Tuning a minibinder against a cyanobacterial protein

The target is Tr from Cyanobacteriota, or possibly one domain of it: MMLPRRSSNDSHPPIRWIVGTTVGLLASASLPLSTLWQSGYAQSFTEEEIGNYAAAILAIEEIRTDAYGNISDLLTIANEDVTRHDLRCVSADSLTQMPRTVRSPVRRLLVNYCNNAKDLIEESGLTVQLFNAITAAHREDEALTEQIQLEIARQQ

The starting binder has 73 residues: MITAKELYKEMNRLYMNLASAKNGDFESPVAKERGLFTLKILQKEYKEIVKTISEKDKKILDKTLEKIIKLLQ

Here is the predicted structure of the unmutated complex.
């Protein structure tokens, strides 16, 4: 009974997942417009990249839950609700709505979590840039979202 | 049998998972689906102890479940 298995996708050679580049198609006037629209997936993600993304999401979920729990414990002492606060990583320097007595320890917890999440992304075989690209893409693409969800279930 | 304290810890962990899942840096596209499954398990465990725990503990667990359910809507 083995899980989690590795994050390596060596069983998925790149040749099996070849997505045609649309660069040549965009330079040619011979293609119909509907073909160009369908080729809008020129920014393709390999099965390995999606697998690595799924692994990163699973790993980050654990540390995010822990960080939010720890922050919530601090905020509860100050009679604050964690769900009312913007706790994105880009917001770590601007916790101005947070009571001053907890601001420094909350910022420390948030910065530590964000740094650990970045490390987990890179350990999963992604750059932060590629991770963010997949995140942005699946928000606008239900089929990609479903592919990611299936891959997460497979890795469970 | 799970204690009220242990059950609260599991419920609160689910609540934190769901509350944090829409963090724009690391959005979790599966938190809601997995959360619904976990909620069913926690509700079964709650039914097993609800008649044996204090009214104070029952109020705490009921409020925590309400917050979880609201996030899953």
């Amino acid at each position: 009974m083995m899980l989690p298995r590795r994050s390596s996708n060596d069983s998925h050679p790149p040749i099996r997942w070849i997505v045609g580049t649309t660069v040549g198609l965009l330079a040619s006037a011979s293609l119909p417009l509907s073909t160009l629209w369908q080729s809008g997936y020129a920014q393709s993600f390999t099965e390995e990249e999606i697998g690595n993304y799924a692994a990163a999401i699973l790993a980050i979920e654990e540390i995010r839950t822990d960080a939010y729990g720890n922050i919530s414990d601090l905020l509860t002492i100050a009679n604050e609700d964690v769900t009312r606060h913007d706790l994105r990583c880009v917001s770590a320097d601007s916790l101005t709505q947070m009571p001053r007595t907890v601001r420094s320890p909350v910022r420390r917890l948030l910065v530590n979590y964000c740094n650990n999440a970045k490390d987990l992304i890179e350990e999963s075989g992604l750059t932060v840039q590629l991770f963010n690209a997949i995140t942005a893409a699946h928000r606008e693409d239900e089929a990609l979202t479903e592919q990611i969800q299936l891959e997460i279930a497979r890795q469970q | 049998m799970i204690t009220a304290k242990e059950l609260y810890k599991e419920m609160n962990r689910l609540y934190m998972n769901l509350a944090s899942a829409k963090n724009g840096d690391f959005e979790s596209p599966v938190a809601k689906e997995r959360g619904l499954f976990t909620l069913k398990i926690l509700q079964k465990e709650y039914k097993e102890i609800v008649k044996t725990i204090s009214e104070k503990d029952k109020k705490i667990l009921d409020k925590t479940l309400e917050k979880i359910i609201k996030l899953l809507q």

The site is mostly helical. The binder's first helix lies along the target's Glu61 to Ser72, the following loop reaches target residues including Ile60, Phe131, Arg139 and Gln149, and the second helix meets Glu61. All structures, and all judgements of stronger or weaker binding, are computed rather than measured. Each round mutates the best binder so far, the incumbent.

1. Is complex formation favoured by tyrosine in place of Phe26? It is predicted to be disfavoured. This loop phenylalanine sits in a largely hydrophobic pocket formed by the target's Ile60, Cys89, Tyr113, Ala117 and Phe131. Tyrosine keeps those neighbours and adds Ile121, so the contacts don't explain the decline.

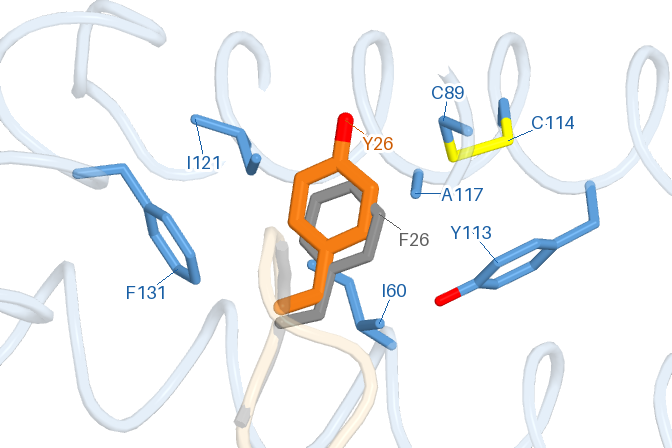
Tyrosine in place of Phe26 near the target's Ile60, Ile121 and Phe131, with the old side chain gray, the new one orange and target residues blue. Each close-up shows one of several predicted models, with close polar atoms joined by dashes; the description keeps to bonds found in a majority of the models.

2. Does binding improve with aspartate in place of Gly24 and phenylalanine in place of Val30? No, predicted binding declines sharply. In the loop, Asp24 trades glycine's backbone hydrogen bond to the target's Arg139 for bonds to Arg64 and Tyr113. Phe30 adds the target's His138 and Ile148 to valine's contacts. Meanwhile, the binder's Ser20 and Phe26 lose backbone bonds to the target's Arg64, a disturbance that may outweigh the additions.

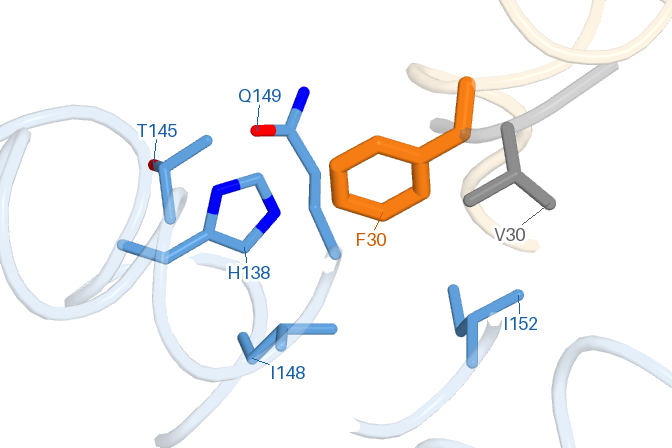
Phenylalanine in place of Val30, with the target's His138, Ile148, Gln149 and Ile152.

3. Does the binder lose or gain affinity with arginine in place of Met16 and leucine in place of Phe26? It loses a great deal of predicted affinity, and no reliable complex emerges. Met16, on the first helix, normally rests against the target's Tyr68 and Val82. A charge may suit that patch poorly, and leucine may underfill the aromatic ring's pocket, but their effects cannot be separated.

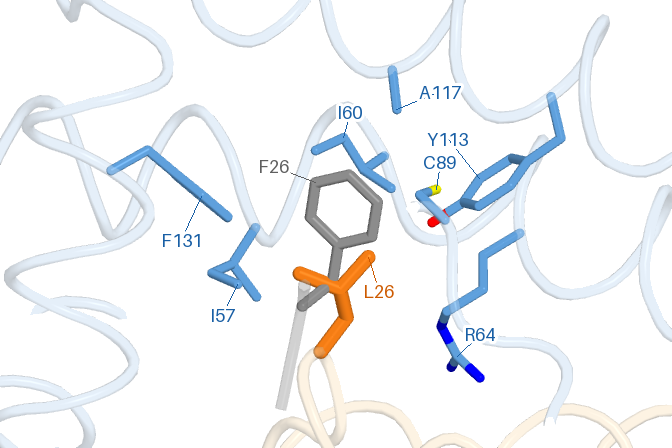
Leucine in place of Phe26, with the target's Ile60, Tyr113 and Phe131.

4. With glutamine in place of Glu27, does the binder attach better? No, it is expected to attach far less well. The loop glutamate forms a salt bridge with the target's Arg139, whereas neutral glutamine only grazes Arg139 and Ile57. The binder's Phe26 also loses touch with the target's Cys89. Glutamine seems to keep the bulk without supplying a useful bond.

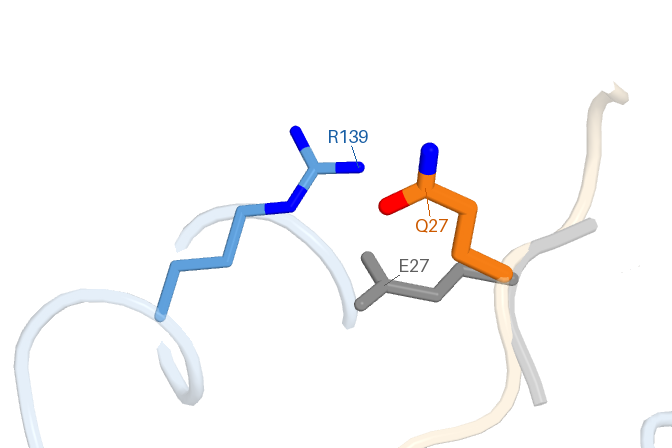
Glutamine in place of Glu27, with the target's Arg139.

5. Does arginine in place of Pro29 weaken binding? Yes, severely in the prediction, which cannot place the binder with confidence. Pro29 makes a backbone hydrogen bond to the target's Gln149. Proline's ring restricts the backbone, so it may hold the loop in a shape that a flexible arginine cannot maintain.

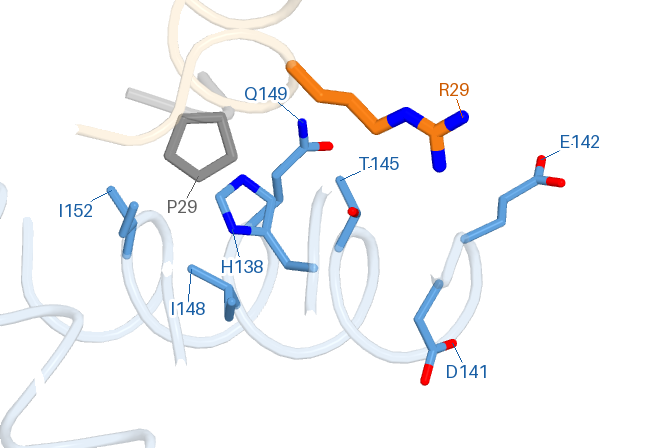
Arginine in place of Pro29, with the target's His138, Gln149 and Ile152.

6. Is the complex favoured by serine in place of Arg13 and alanine in place of Asn17? It is strongly disfavoured in the model, with no dependable pose. On the first helix, Arg13 pairs with the target's Glu62 and Asp66, and Asn17 hydrogen bonds to Glu61 and Thr65. Shortening both side chains plausibly removes too much polar anchoring at once.

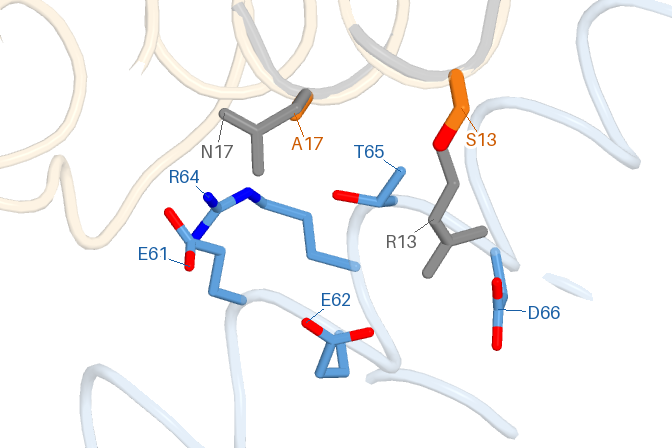
Serine in place of Arg13 and alanine in place of Asn17, laid onto the earlier pose beside the target's Glu61, Glu62, Thr65 and Asp66.

7. Compared with the incumbent, does arginine in place of Asp25 improve binding? No, computed binding falls steeply and the binder's placement becomes uncertain. The loop aspartate lies against the target's Arg88 and hydrogen bonds to the backbone of Cys89. Reversing the charge probably sacrifices that bond while bringing two positive groups together.

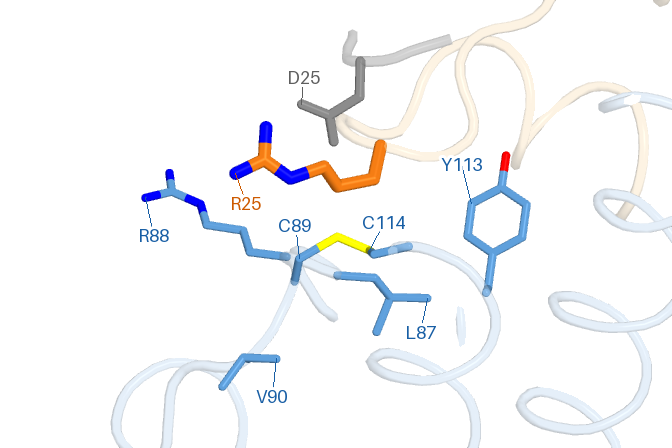
Arginine in place of Asp25, with the target's Arg88 and Cys89.

8. Is affinity lost or gained with serine in place of Glu27? The prediction is a gain, and this becomes the incumbent. A hydrogen bond to the target's Arg139 replaces the salt bridge, and the pose shifts. The binder's Tyr8 now reaches the target's Thr76, and its Asn12 bonds to Ser72 and Thr76, while its Arg13 leaves the target's Thr65 and Asp66. Given glutamine's result, simply removing the charge is unlikely to explain this. A short side chain that still bonds may let the binder settle better.

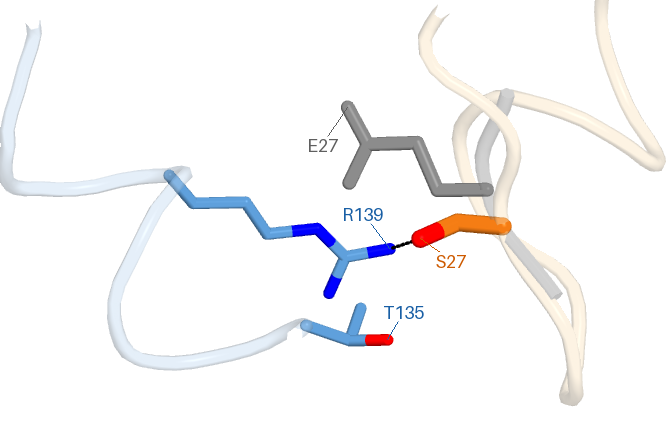
Serine in place of Glu27, with the target's Thr135 and Arg139.

9. Does the binder attach better with lysine in place of Asn12 and histidine in place of Tyr15? No, modelled attachment is much poorer. Lys12 finds a salt bridge with the target's Asp73 but gives up asparagine's bonds to Ser72 and Thr76. His15 keeps no steady contact where tyrosine leans on the target's Thr83. The pose moves and the binder's Tyr8 leaves the target's Thr76, suggesting that one ion pair cannot replace this helix's wider grip.

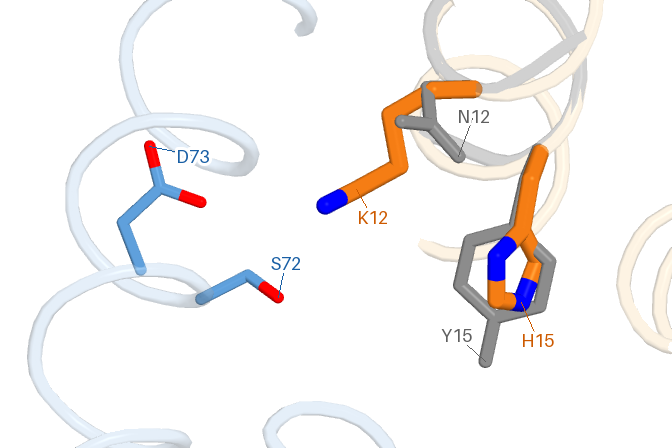
Lysine in place of Asn12 and histidine in place of Tyr15, with the old binder laid onto the new pose near the target's Ser72 and Asp73.

10. Do tyrosine in place of Asn12 and methionine in place of Lys67 weaken binding? Yes, by a wide predicted margin. Tyr12 bonds to the target's Ser72 but loses Thr76 and Val82. On the third helix, methionine cannot reproduce lysine's hydrogen bond to the target's Thr83 and makes no lasting contact. The pose shifts again, and either mutation could be responsible.

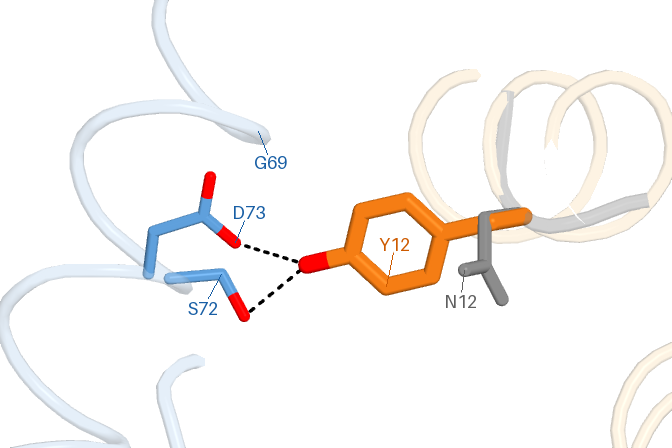
Tyrosine in place of Asn12, with the old binder laid onto the new pose near the target's Gly69, Ser72 and Asp73.

11. Is complex formation favoured by isoleucine in place of Lys22 together with tyrosine in place of Phe26? It is computed to be favoured, and both mutations join Ser27 in the incumbent. Position 22, ending the first helix, only brushes the target's Arg139 before and after. Tyr26 stays in its pocket, dropping the target's Tyr113 and gaining a backbone bond to Arg64, while the binder's Met16 adds contacts with the target's Ile71 and Leu75. Tyrosine alone fared worse in round 1, so the difference may come from Ile22, the Ser27 background or the combination.

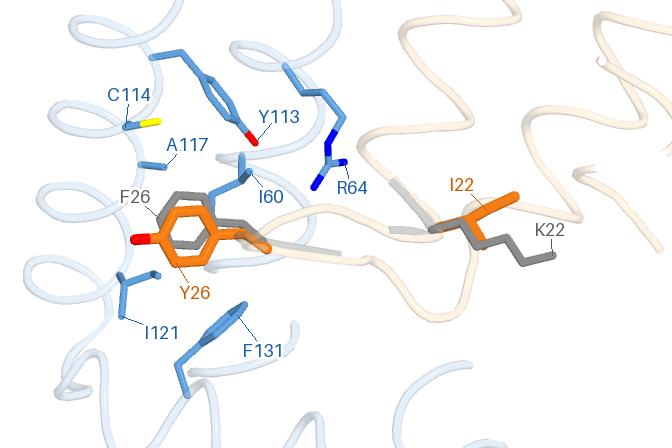
Tyrosine in place of Phe26 and isoleucine in place of Lys22, with the target's Ile60, Arg64, Ile121 and Phe131.

12. Does binding improve with serine in place of Asn17 and phenylalanine in place of Pro29? No, it is predicted to decline. Ser17 bonds to the target's Arg64 instead of Thr65. Phe29 touches the target's Gln149 and Ile152 but lacks proline's contacts with Ile57 and His138 and its backbone bond to Gln149. The pose shifts, perhaps because the larger ring fits proline's niche poorly, though serine may contribute.

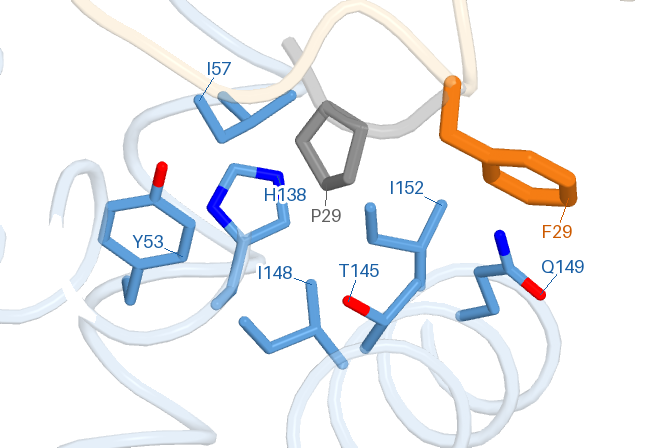
Phenylalanine in place of Pro29, with the target's Ile57, His138, Gln149 and Ile152.

13. Does tyrosine in place of Lys9 lose or gain affinity? Neither, according to the prediction, so lysine stays. This first-helix lysine hardly reaches the target's Ser72 and Asp73, while tyrosine lies against Asp73, Thr76 and Ile77. Extra contact at the edge of the site apparently adds little.

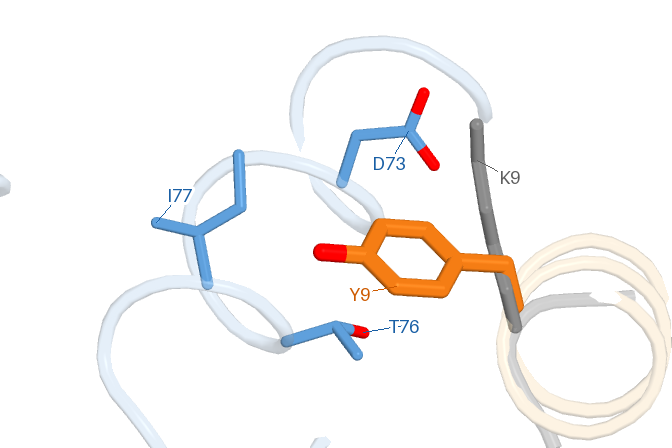
Tyrosine in place of Lys9, with the target's Asp73, Thr76 and Ile77.

14. With tyrosine in place of Arg34, does the binder attach better than before? No, it is expected to attach much less well. Arg34, on the second helix, forms a salt bridge with the target's Glu61, while uncharged tyrosine merely skims Ile18 and Gln149. The pose changes and the binder's Tyr8 and Asn12 lose the target's Thr76, so the salt bridge may help position the whole binder.

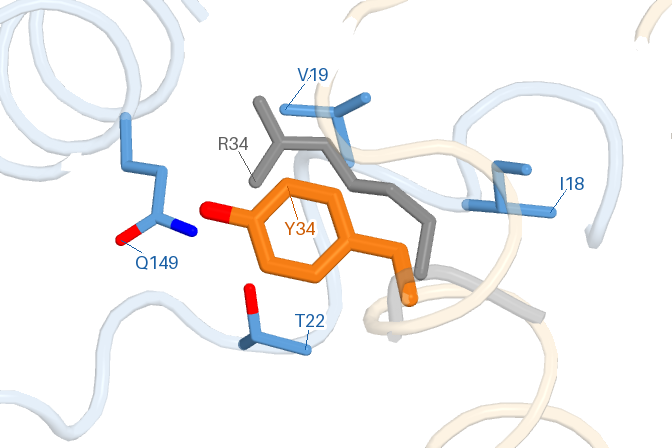
Tyrosine in place of Arg34, with the old binder laid onto the new pose near the target's Ile18 and Gln149.

15. Do arginine in place of Pro29 and leucine in place of Arg34 weaken binding? Yes, modelled binding drops heavily. In a shifted pose, Arg29 touches only the target's Gln149, without the backbone bond, and Leu34 finds no steady partner to replace the target's Glu61. The blame cannot be divided, although each position has already suffered from a single mutation.

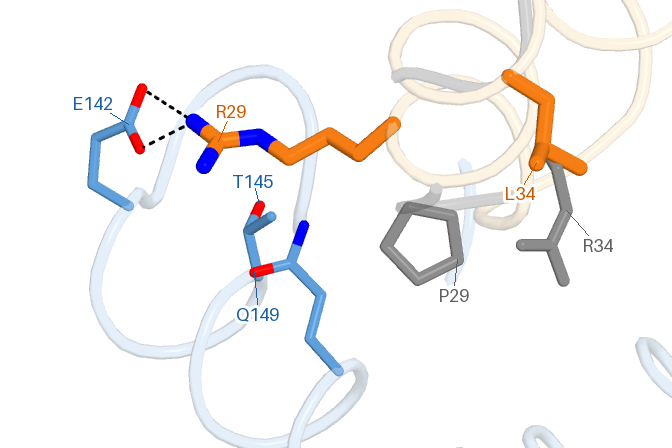
Arginine in place of Pro29 and leucine in place of Arg34, with the old binder laid onto the new pose near the target's Glu142, Thr145 and Gln149.

16. Is the complex favoured by serine in place of Arg13 and isoleucine in place of Ser28? It is strongly disfavoured in the prediction. Ser13 keeps the backbone bond to the target's Ser72 but loses arginine's contact with Gly69 and salt bridge with Asp73. In the loop, Ile28 touches the target's Arg64 as well as Ile57. The binder's Met16 also loses the target's Ile71 and Leu75, so a shorter side chain at 13, crowding at 28, or both may unseat the helix.

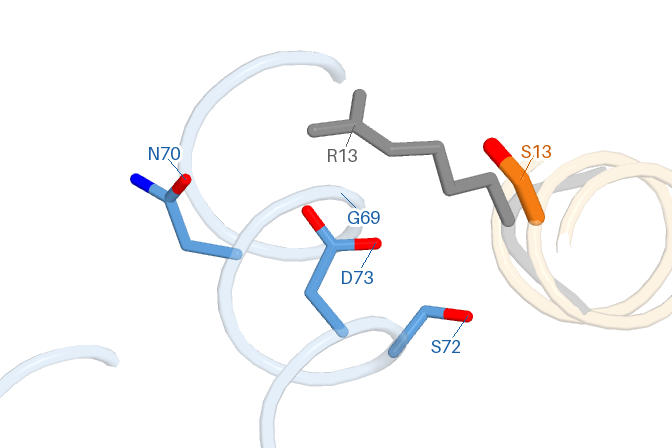
Serine in place of Arg13, with the target's Gly69, Ser72 and Asp73.

17. Does methionine in place of Arg13 improve on the incumbent? No, predicted binding is on a par, and arginine stays. Methionine loses the salt bridge with the target's Asp73 but keeps the Gly69 contact and the backbone bond to Ser72. In this pose, length may matter more than charge.

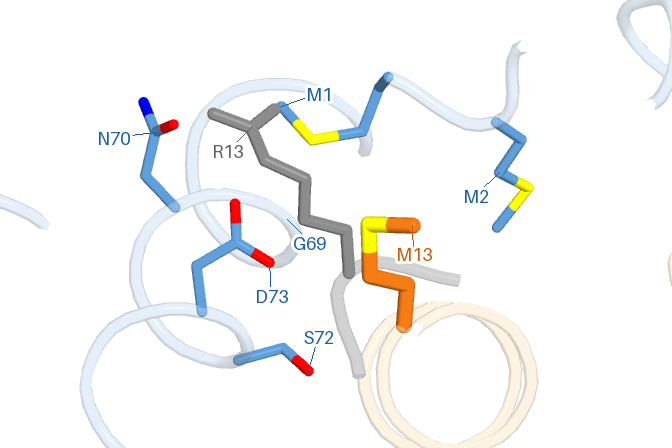
Methionine in place of Arg13, with the target's Gly69, Ser72 and Asp73.

The best design comes from round 11 and carries Ile22, Tyr26 and Ser27. It has a confidently modelled interface and is predicted to bind far better than the start.

Its sequence is: MITAKELYKEMNRLYMNLASAINGDYSSPVAKERGLFTLKILQKEYKEIVKTISEKDKKILDKTLEKIIKLLQ

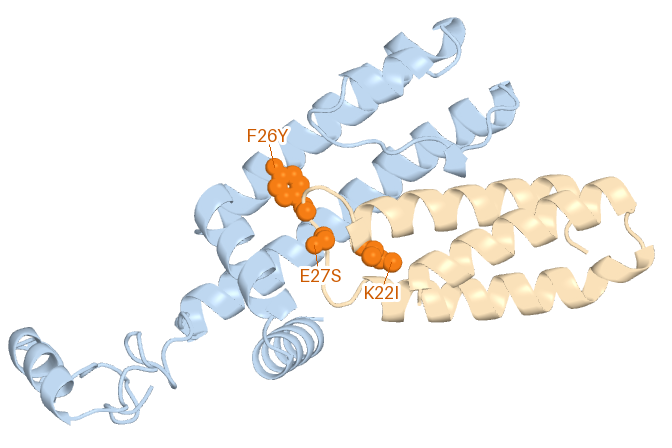
The final complex, with the target pale blue, the binder pale orange and side chains that differ from the start as orange spheres.

So what does this target want? In the binder's loop, the predictions favour aspartate at 25 beside the target's Arg88 and Cys89, a small hydrogen-bonding serine at 27 facing Arg139, and proline at 29 by Gln149. Position 26 appears to need an aromatic ring for the hydrophobic pocket, with tyrosine favoured only alongside Ile22 and Ser27. Arginine at 34 supplies the positive partner for the target's Glu61.

On the first helix, the predictions support a long side chain at 13, charged or not. They also favour keeping hydrophobic Met16, the hydrogen-bonding Asn12 and Asn17, and Tyr15 and the third helix's Lys67 against the target's Thr83, though these were only changed in pairs. They argue against arginine at 25 or 29, glutamine at 27, losing the charge at 34, and adding bulk merely to touch more of the target.